# Substitutions in a minibinder against a thermonuclease family protein

The binder covers a helical patch, and the edge of the loop that follows it, on a thermonuclease family protein from the Terrabacteria group. The patch is charged at one end and largely hydrophobic at the other. All structures and binding effects described here come from computational prediction, and none has been measured in a laboratory.

Target sequence: MNSFLRAGLLGLMLLLLGCGQLAPSSTVLTGQVQRIVSGQTLEVLVSGENDQRAVRLLGISSPDLKQQPWGEAAQQGLATLVTQATVLLELGNPPQDRLGRNLAYVWRDRTLINEKLVAEGLVLASDFASPYSDRLRRAEEYARLMGYGIWNPAQPLRVTPAEFRKLNPS

Starting binder, 67 residues: MTLEEIVEIHEEMKEEIFQSLTKFLEKNPGSDPKFLKQVREFYFRILLKIREVFKLLVEEIKEKKKQ

Structure prediction before any mutation:
């Protein structure tokens, strides 16, 4: 067997081991939720740390807190899902944004909180390549078809969160 | 057929399904809420099947580009 075939076979073995290691490229932290800042941001005390971290939920776009009634509805929805909870933070790559917030998929038990908020019509799925982008898009389609939250024709979200922030800078 | 064309067709079909539900609801304003919930869930199942088909088309085009 020539060296090229042996190198290819070793590469396959490393790729199989690397498949088991792909999850380690995503840092996973456990912590207790301390505060709900908005429908897309919370503060978590990570196990073994003394200071809480700001965490932004990946793959979603929450109405701004000033974007009533949906900004407050999203914040309250996140609070209902994770208040006094221990959560698992699956950090993104990069693991932080330019504001120093951790970027994460947030789990409580077997529930992906990012997806649950979308499915309840409290936040939008964002256009974001990720392992969860299909789940988030399907959750949004579900919420739209069910008429939940921002998709309720009696009280819809009239401007996207991004557009609202553009028109209402801090 | 390109990947961009598949994406565009998929989005158009999703929008047609949303509009079909809207028309159904407009024609049936006094219907039983439990029945309307089942109709909405049926529409969601349609969207899931459509996504499966477009996923297969995308995979087929990617396979042909490898040739």
């Amino acid at each position: 067997m020539n060296s090229f075939l042996r190198a290819g076979l070793l590469g396959l073995m490393l790729l199989l081991l690397g498949c088991g290691q792909l999850a380690p490229s995503s840092t996973v932290l456990t912590g207790q939720v301390q505060r709900i800042v908005s429908g897309q941001t919370l503060e978590v005390l990570v196990s073994g740390e003394n200071d809480q971290r700001a965490v932004r939920l990946l793959g979603i776009s929450s109405p701004d807190l000033k974007q009533q009634p949906w900004g407050e509805a999203a914040q309250q929805g996140l609070a209902t899902l994770v208040t006094q909870a221990t959560v698992l933070l699956e950090l993104g790559n990069p693991p932080q944004d330019r504001l120093g917030r951790n970027l994460a998929y947030v789990w409580r038990d077997r529930t992906l909180i990012n997806e649950k908020l979308v499915a309840e019509g409290l936040v939008l799925a964002s256009d974001f390549a990720s392992p969860y982008s299909d789940r988030l898009r399907r959750a949004e389609e579900y919420a739209r078809l069910m008429g939940y939250g921002i998709w309720n024709p009696a009280q819809p979200l009239r401007v996207t969160p991004a557009e609202f922030r553009k028109l209402n800078p801090s | 057929m390109t990947l961009e064309e598949i994406v565009e067709i998929h989005e158009e079909m999703k929008e047609e399904i949303f509009q079909s539900l809207t028309k159904f609801l407009e024609k049936n304003p006094g219907s039983d809420p439990k029945f309307l919930k089942q109709v909405r869930e049926f529409y969601f199942r349609i969207l899931l099947k459509i996504r499966e088909v477009f996923k297969l088309l995308v995979e087929e085009i990617k396979e042909k580009k490898k040739q």

The target helix presents the charged side chains of Asp134, Arg137, Arg138, Glu141 and Arg144 alongside Tyr142, Leu145 and Met146, with Gly147 and Tyr148 in the loop. The binder meets this surface with its helices 1 and 2. Each design is made from, and compared with, the incumbent, meaning the best design so far.

Design 1. F44Y adds a hydroxyl to binder Phe44, which lies in helix 2 against target Glu141, Tyr142 and Leu145. Predicted binding after F44Y is on par with that of the incumbent, so the starting design stays. Tyrosine touches the same residues, suggesting that the shared ring does the work here.

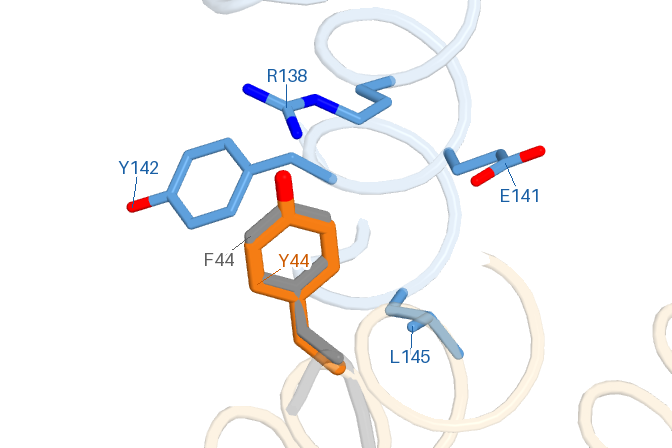
F44Y beside target Arg138, Glu141, Tyr142 and Leu145, with the old side chain gray, the new one orange and target residues blue. Dashes in these pictures mark polar contacts in a single prediction; the text counts only contacts that most of the models share.

Design 2. F18Y+R40V alters both binder helices. Phe18 in helix 1 rests on target Arg144 and Leu145, while Arg40 in helix 2 hydrogen-bonds to the backbone of target Leu145 and lies against Met146. The computed verdict is strongly detrimental. The binder can no longer be placed reliably, and this pair alone cannot show which substitution is responsible.

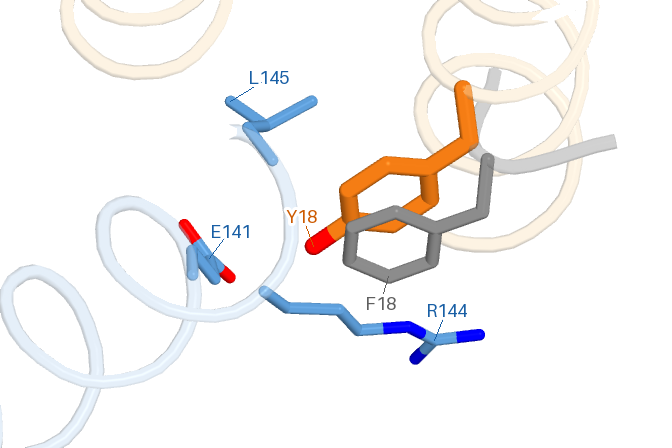
F18Y with target Glu141, Arg144 and Leu145.

Design 3. R40W puts a bulky indole where binder Arg40 meets target Leu145 and Met146. In this variant, the modelled association with the target is far weaker than in the incumbent. No dependable bound arrangement emerges. A rigid, uncharged ring probably cannot stand in for a flexible, positive side chain at the end of the target helix.

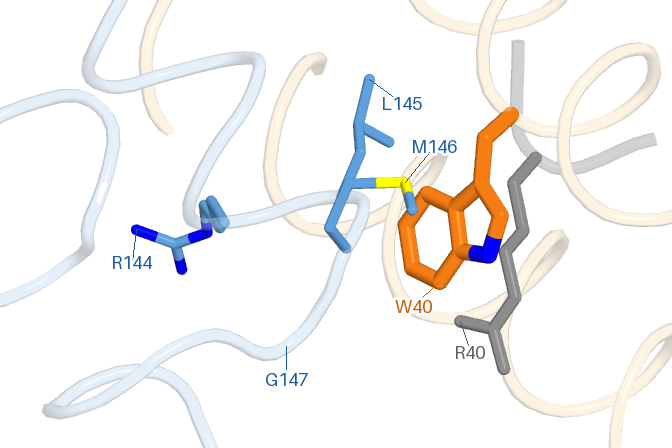
R40W with target Arg144, Leu145, Met146 and Gly147.

Design 4. K14Y+R40W repeats the tryptophan and also replaces binder Lys14, which forms a salt bridge from helix 1 to target Glu141. Predicted binding worsens greatly, and the binder's position is uncertain. R40W alone suffices for a large loss, so little can be inferred about K14Y.

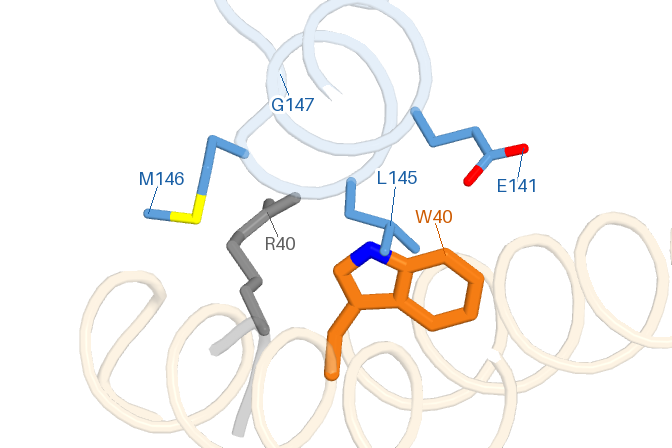
R40W, with the variant laid onto the earlier design's pose, near target Leu145, Met146 and Gly147.

Design 5. E15D+R40F shortens binder Glu15, the helix 1 salt-bridge partner of target Arg144, and replaces the arginine beside target Leu145 and Met146 with phenylalanine. The pair severely compromises predicted affinity, leaving no trustworthy contacts to inspect. The loss resembles that with the other aromatic residue at position 40, although the shorter acid may contribute.

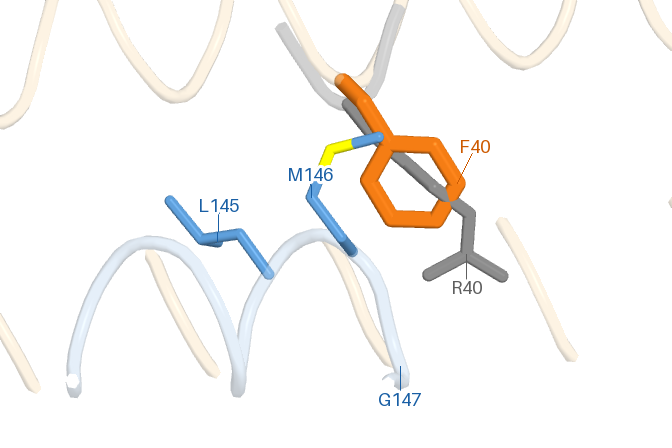
R40F, superimposed on the earlier design's pose, with target Leu145, Met146 and Gly147.

Design 6. R40I+F44A changes successive turns of binder helix 2, where Arg40 meets target Leu145 and Met146 and Phe44 covers target Glu141, Tyr142 and Leu145. With both substitutions in place, computed binding falls sharply. The complex is poorly defined. Loss of the long cation, loss of the ring's packing surface, or both could account for this.

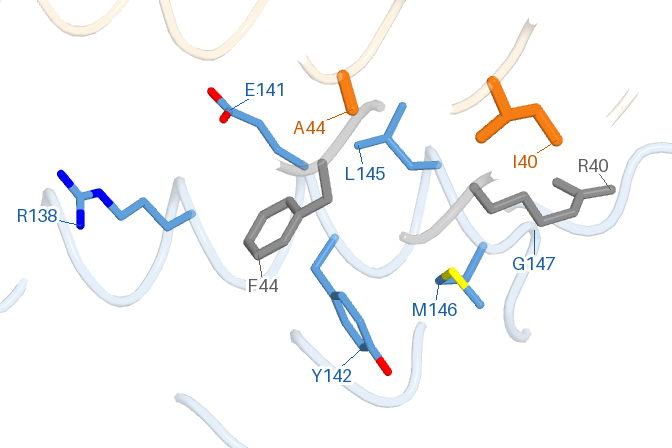
R40I+F44A with target Glu141, Tyr142, Leu145 and Met146.

Design 7. R51T replaces binder Arg51 in helix 2, which forms a salt bridge with target Glu141 but also presses against the like-charged target Arg138. Predicted binding after R51T is better than that of the incumbent, and the substitution is carried forward. Thr51 only grazes Arg138. Relief of repulsion between the arginines plausibly outweighs the lost salt bridge, although binder Lys14 and Lys55 now bring their own positive charges near Arg138.

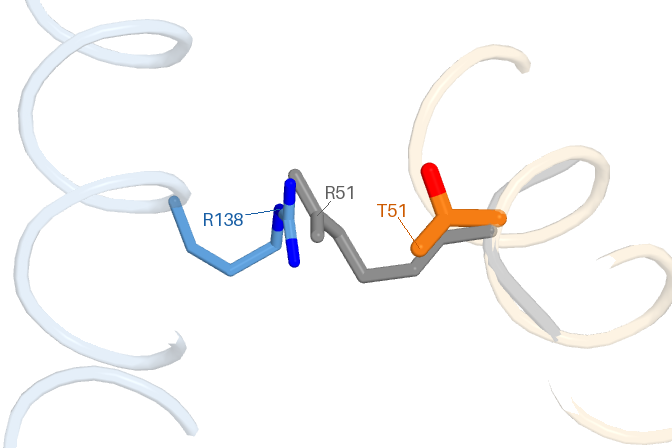
R51T beside target Arg138, with the old binder laid onto the new pose.

Design 8. E11Q+R40K neutralizes binder Glu11 in helix 1, which pairs with target Arg137 in the incumbent, and puts lysine in place of the arginine at target Leu145 and Met146. The computed effect is inconsequential, and neither substitution is kept. The binder shifts, Gln11 has no persistent contact, and binder Lys14 is no longer close to target Arg138. Lys40 still lies against Leu145 and Met146 but lacks the backbone hydrogen bond, suggesting that length and positive charge matter more than that bond.

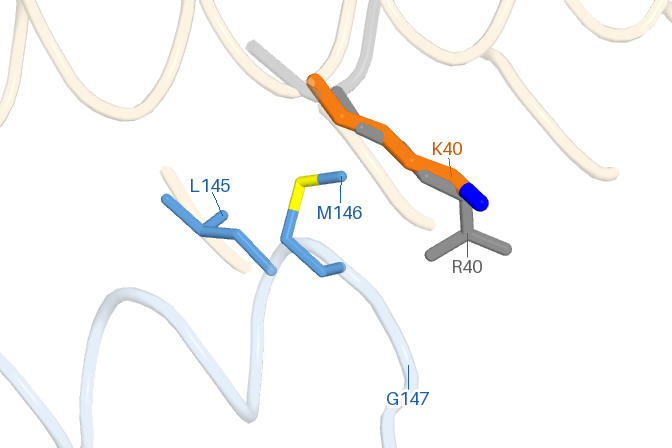
R40K with target Leu145, Met146 and Gly147.

Design 9. F18N+F44V removes the binder rings that flank target Glu141 and Leu145, with Phe18 also reaching target Arg144 and Phe44 reaching target Tyr142. In this variant, the predicted interaction is far weaker than in the incumbent. No reliable placement is found. Polar asparagine and small valine probably leave Leu145 poorly covered, but their effects cannot be separated.

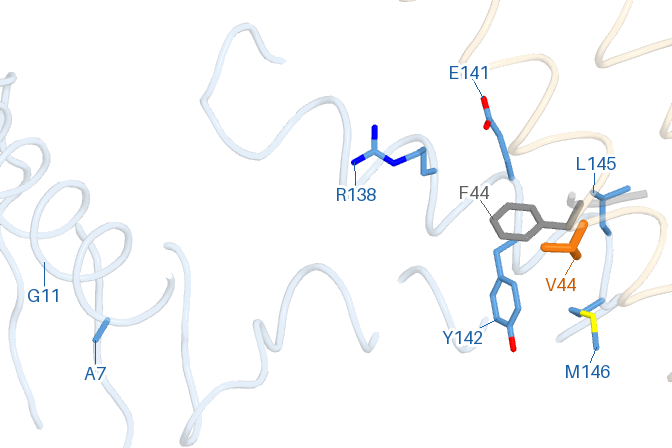
F44V with target Arg138, Glu141, Tyr142, Leu145 and Met146.

Design 10. F42Y+F44L changes binder Phe42, a helix 2 residue with no persistent target contact, and Phe44, which sits on target Glu141, Tyr142 and Leu145. Modelled binding worsens greatly. The binder shifts, Leu44 keeps Tyr142 and Leu145 but loses Glu141, and a salt bridge from binder Lys55 to target Asp134 disappears. Tyr42 also makes no lasting contact, so the leucine is the likelier cause, though it is not tested alone.

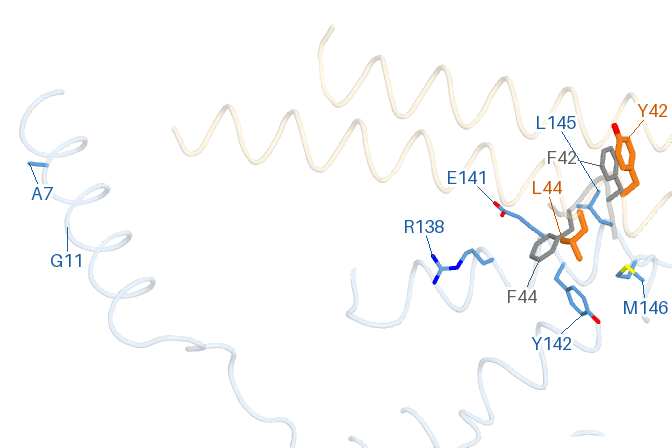
F42Y+F44L with target Glu141, Tyr142, Leu145 and Met146.

Design 11. K14Y alone replaces binder Lys14, which pairs with target Glu141 while lying near the positive target Arg137 and Arg138. The substitution severely compromises expected affinity. Tyr14 touches and hydrogen-bonds to Glu141, but the binder moves, and its Phe18 and Leu47 lose contact with that glutamate. A neutral hydrogen bond apparently does not repay the lost salt bridge and disturbed packing.

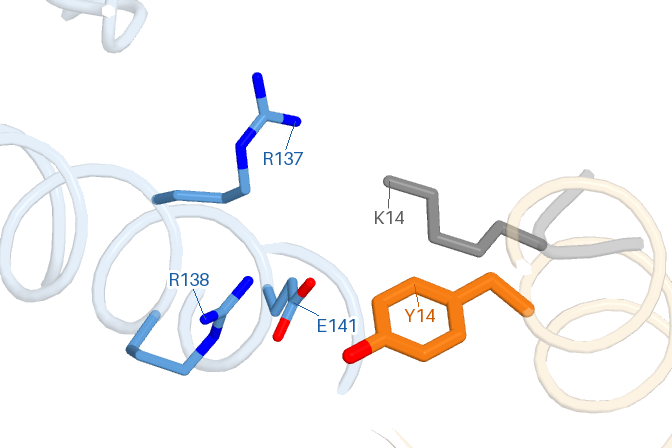
K14Y with target Arg137, Arg138 and Glu141.

Design 12. R40V places a short, branched side chain where binder Arg40 lies along target Leu145 and Met146 and bonds to the Leu145 backbone. With R40V in place, predicted binding falls steeply, and the bound geometry becomes uncertain. Valine presumably lacks the necessary reach and charge. It could by itself explain design 2, leaving the effect of F18Y unknown.

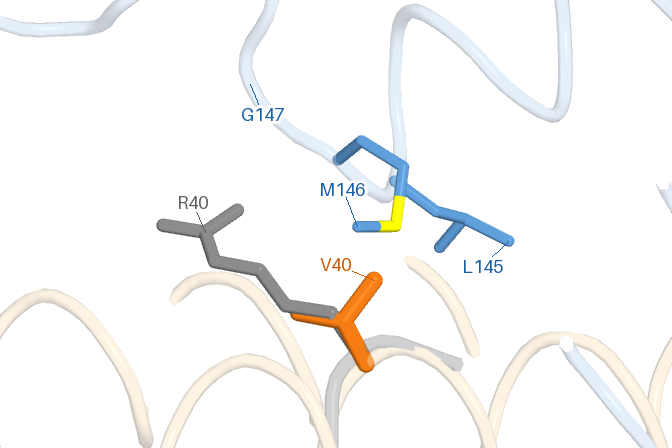
R40V, overlaid on the earlier design's pose, with target Leu145, Met146 and Gly147.

Design 13. T51A trims binder Thr51, which only brushes target Arg138. Computed binding after T51A matches that of the incumbent, and threonine stays. Ala51 rests against Arg138, while binder Lys55 loses both its salt bridge to target Asp134 and its unfavorable proximity to Arg138, changes that may cancel. The result suggests that design 7 gains from removing arginine more than from any feature peculiar to threonine.

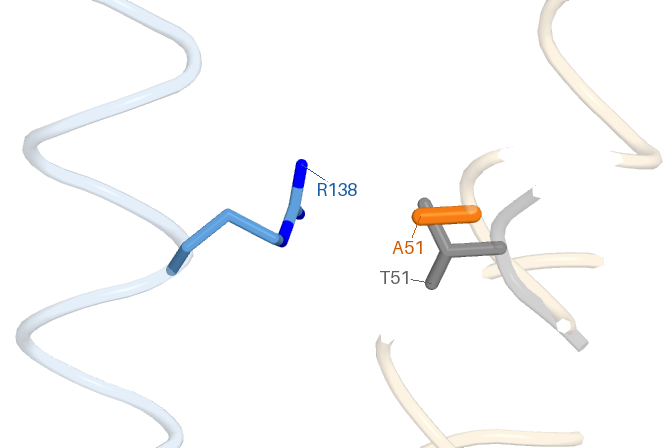
T51A beside target Arg138.

Design 14. F44T exchanges the binder ring on target Glu141, Tyr142 and Leu145 for a small polar side chain. The predicted verdict is strongly detrimental, with no well-defined complex. This single substitution isolates position 44 and, together with the tolerated tyrosine, points to a need for a broad aromatic surface.

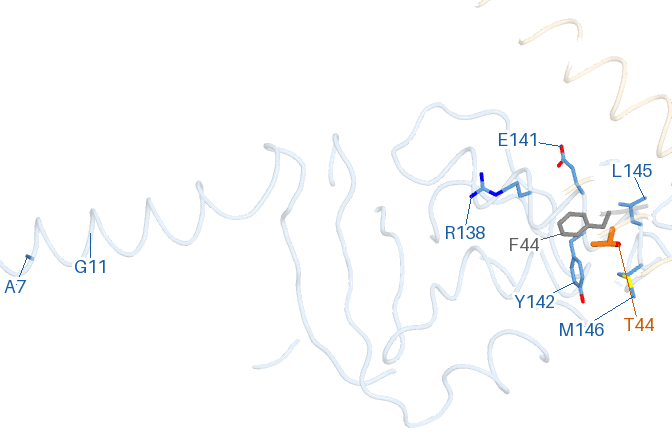
F44T with target Arg138, Glu141, Tyr142, Leu145 and Met146.

Design 15. E41K reverses the charge of binder Glu41, which leans from helix 2 onto target Met146. In the E41K variant, modelled binding is about as strong as in the incumbent, which is retained. Lys41 keeps the contact, probably because methionine meets the aliphatic part of either side chain regardless of its charge.

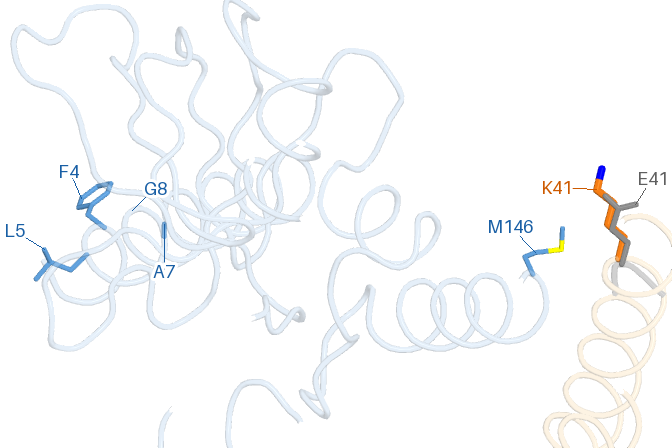
E41K with target Phe4, Leu5, Ala7, Gly8 and Met146.

Design 16. E41T shortens the same binder glutamate next to target Met146. Predicted binding holds, and the incumbent is unchanged. Thr41 scarcely reaches the methionine, which implies that this contact contributes little.

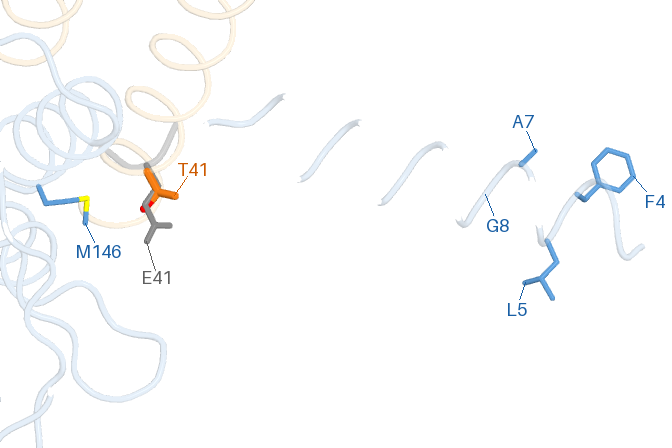
E41T with target Phe4, Leu5, Ala7, Gly8 and Met146.

Design 17. M13E+F44Y puts an acid at binder Met13, a helix 1 residue without persistent target contact, and adds a hydroxyl to the ring on target Glu141, Tyr142 and Leu145. The pair boosts predicted affinity, and this design becomes the incumbent. Tyr44 keeps the ring's contacts and adds a hydrogen bond to the backbone of target Arg138, while Glu13 makes no lasting contact. The new bond may help, as may longer-range attraction between Glu13 and the target's arginines. F44Y alone is neutral in design 1, where binder Arg51 is still present, so neither substitution can be given the credit.

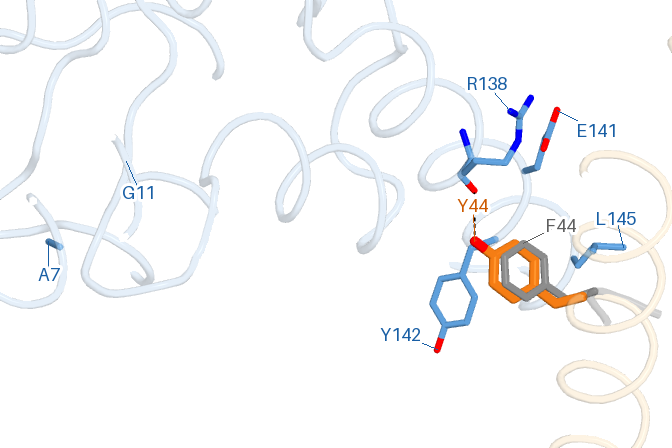
F44Y with target Arg138, Glu141, Tyr142 and Leu145.

Design 18. I9L+E41L introduces leucine at binder Ile9, which sits in helix 1 without lasting target contact, and at Glu41, which touches target Met146. With the pair in place, computed binding stays level, and neither substitution is kept. The binder shifts, but Leu9 gains no steady partner and Leu41 still meets Met146, consistent with a permissive position 41.

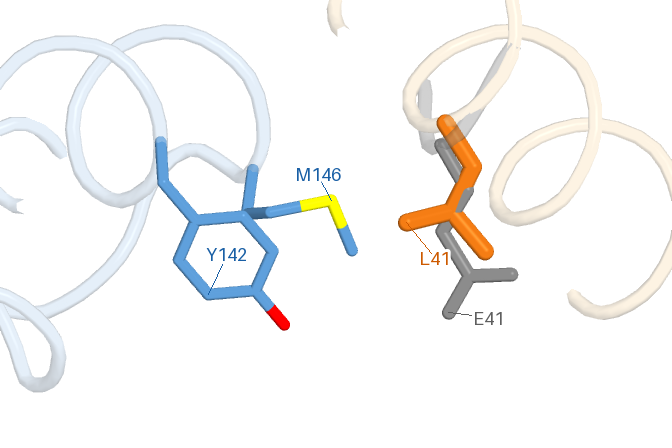
E41L with target Tyr142 and Met146.

The best design overall is design 17, which carries M13E+F44Y+R51T. It is predicted to bind far better than the starting binder, and its interface is modelled with confidence.

Final sequence: MTLEEIVEIHEEEKEEIFQSLTKFLEKNPGSDPKFLKQVREFYYRILLKITEVFKLLVEEIKEKKKQ

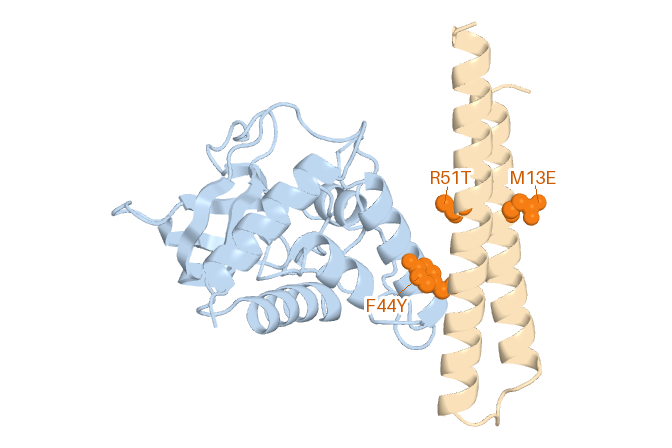
The final complex, with the target pale blue, the binder pale orange and the side chains that differ from the start as orange spheres.

The predictions favor a binder that surrounds target Leu145 and the neighboring Glu141 with large hydrophobic side chains. Binder position 44 calls for an aromatic ring, either phenylalanine or a tyrosine that can also reach the backbone of target Arg138. Binder Phe18, Leu21 and Leu47 complete the cover of Leu145, although their individual contributions are not isolated. At position 40, the predictions favor a long, flexible cation against target Leu145 and Met146: arginine, or lysine as tested alongside E11Q.

Around this core, the favored design pairs binder Lys14 with target Glu141, binder Glu15 with target Arg144, and binder Lys55 with target Asp134, with the clearest evidence for Lys14. Position 51 is best kept small and neutral, position 41 accepts varied side chains, and Glu13 is supported only in combination with Tyr44. The predictions disfavor arginine at 51 beside target Arg138, tyrosine at 14, aromatic or short branched residues at 40, and loss of the ring at 44.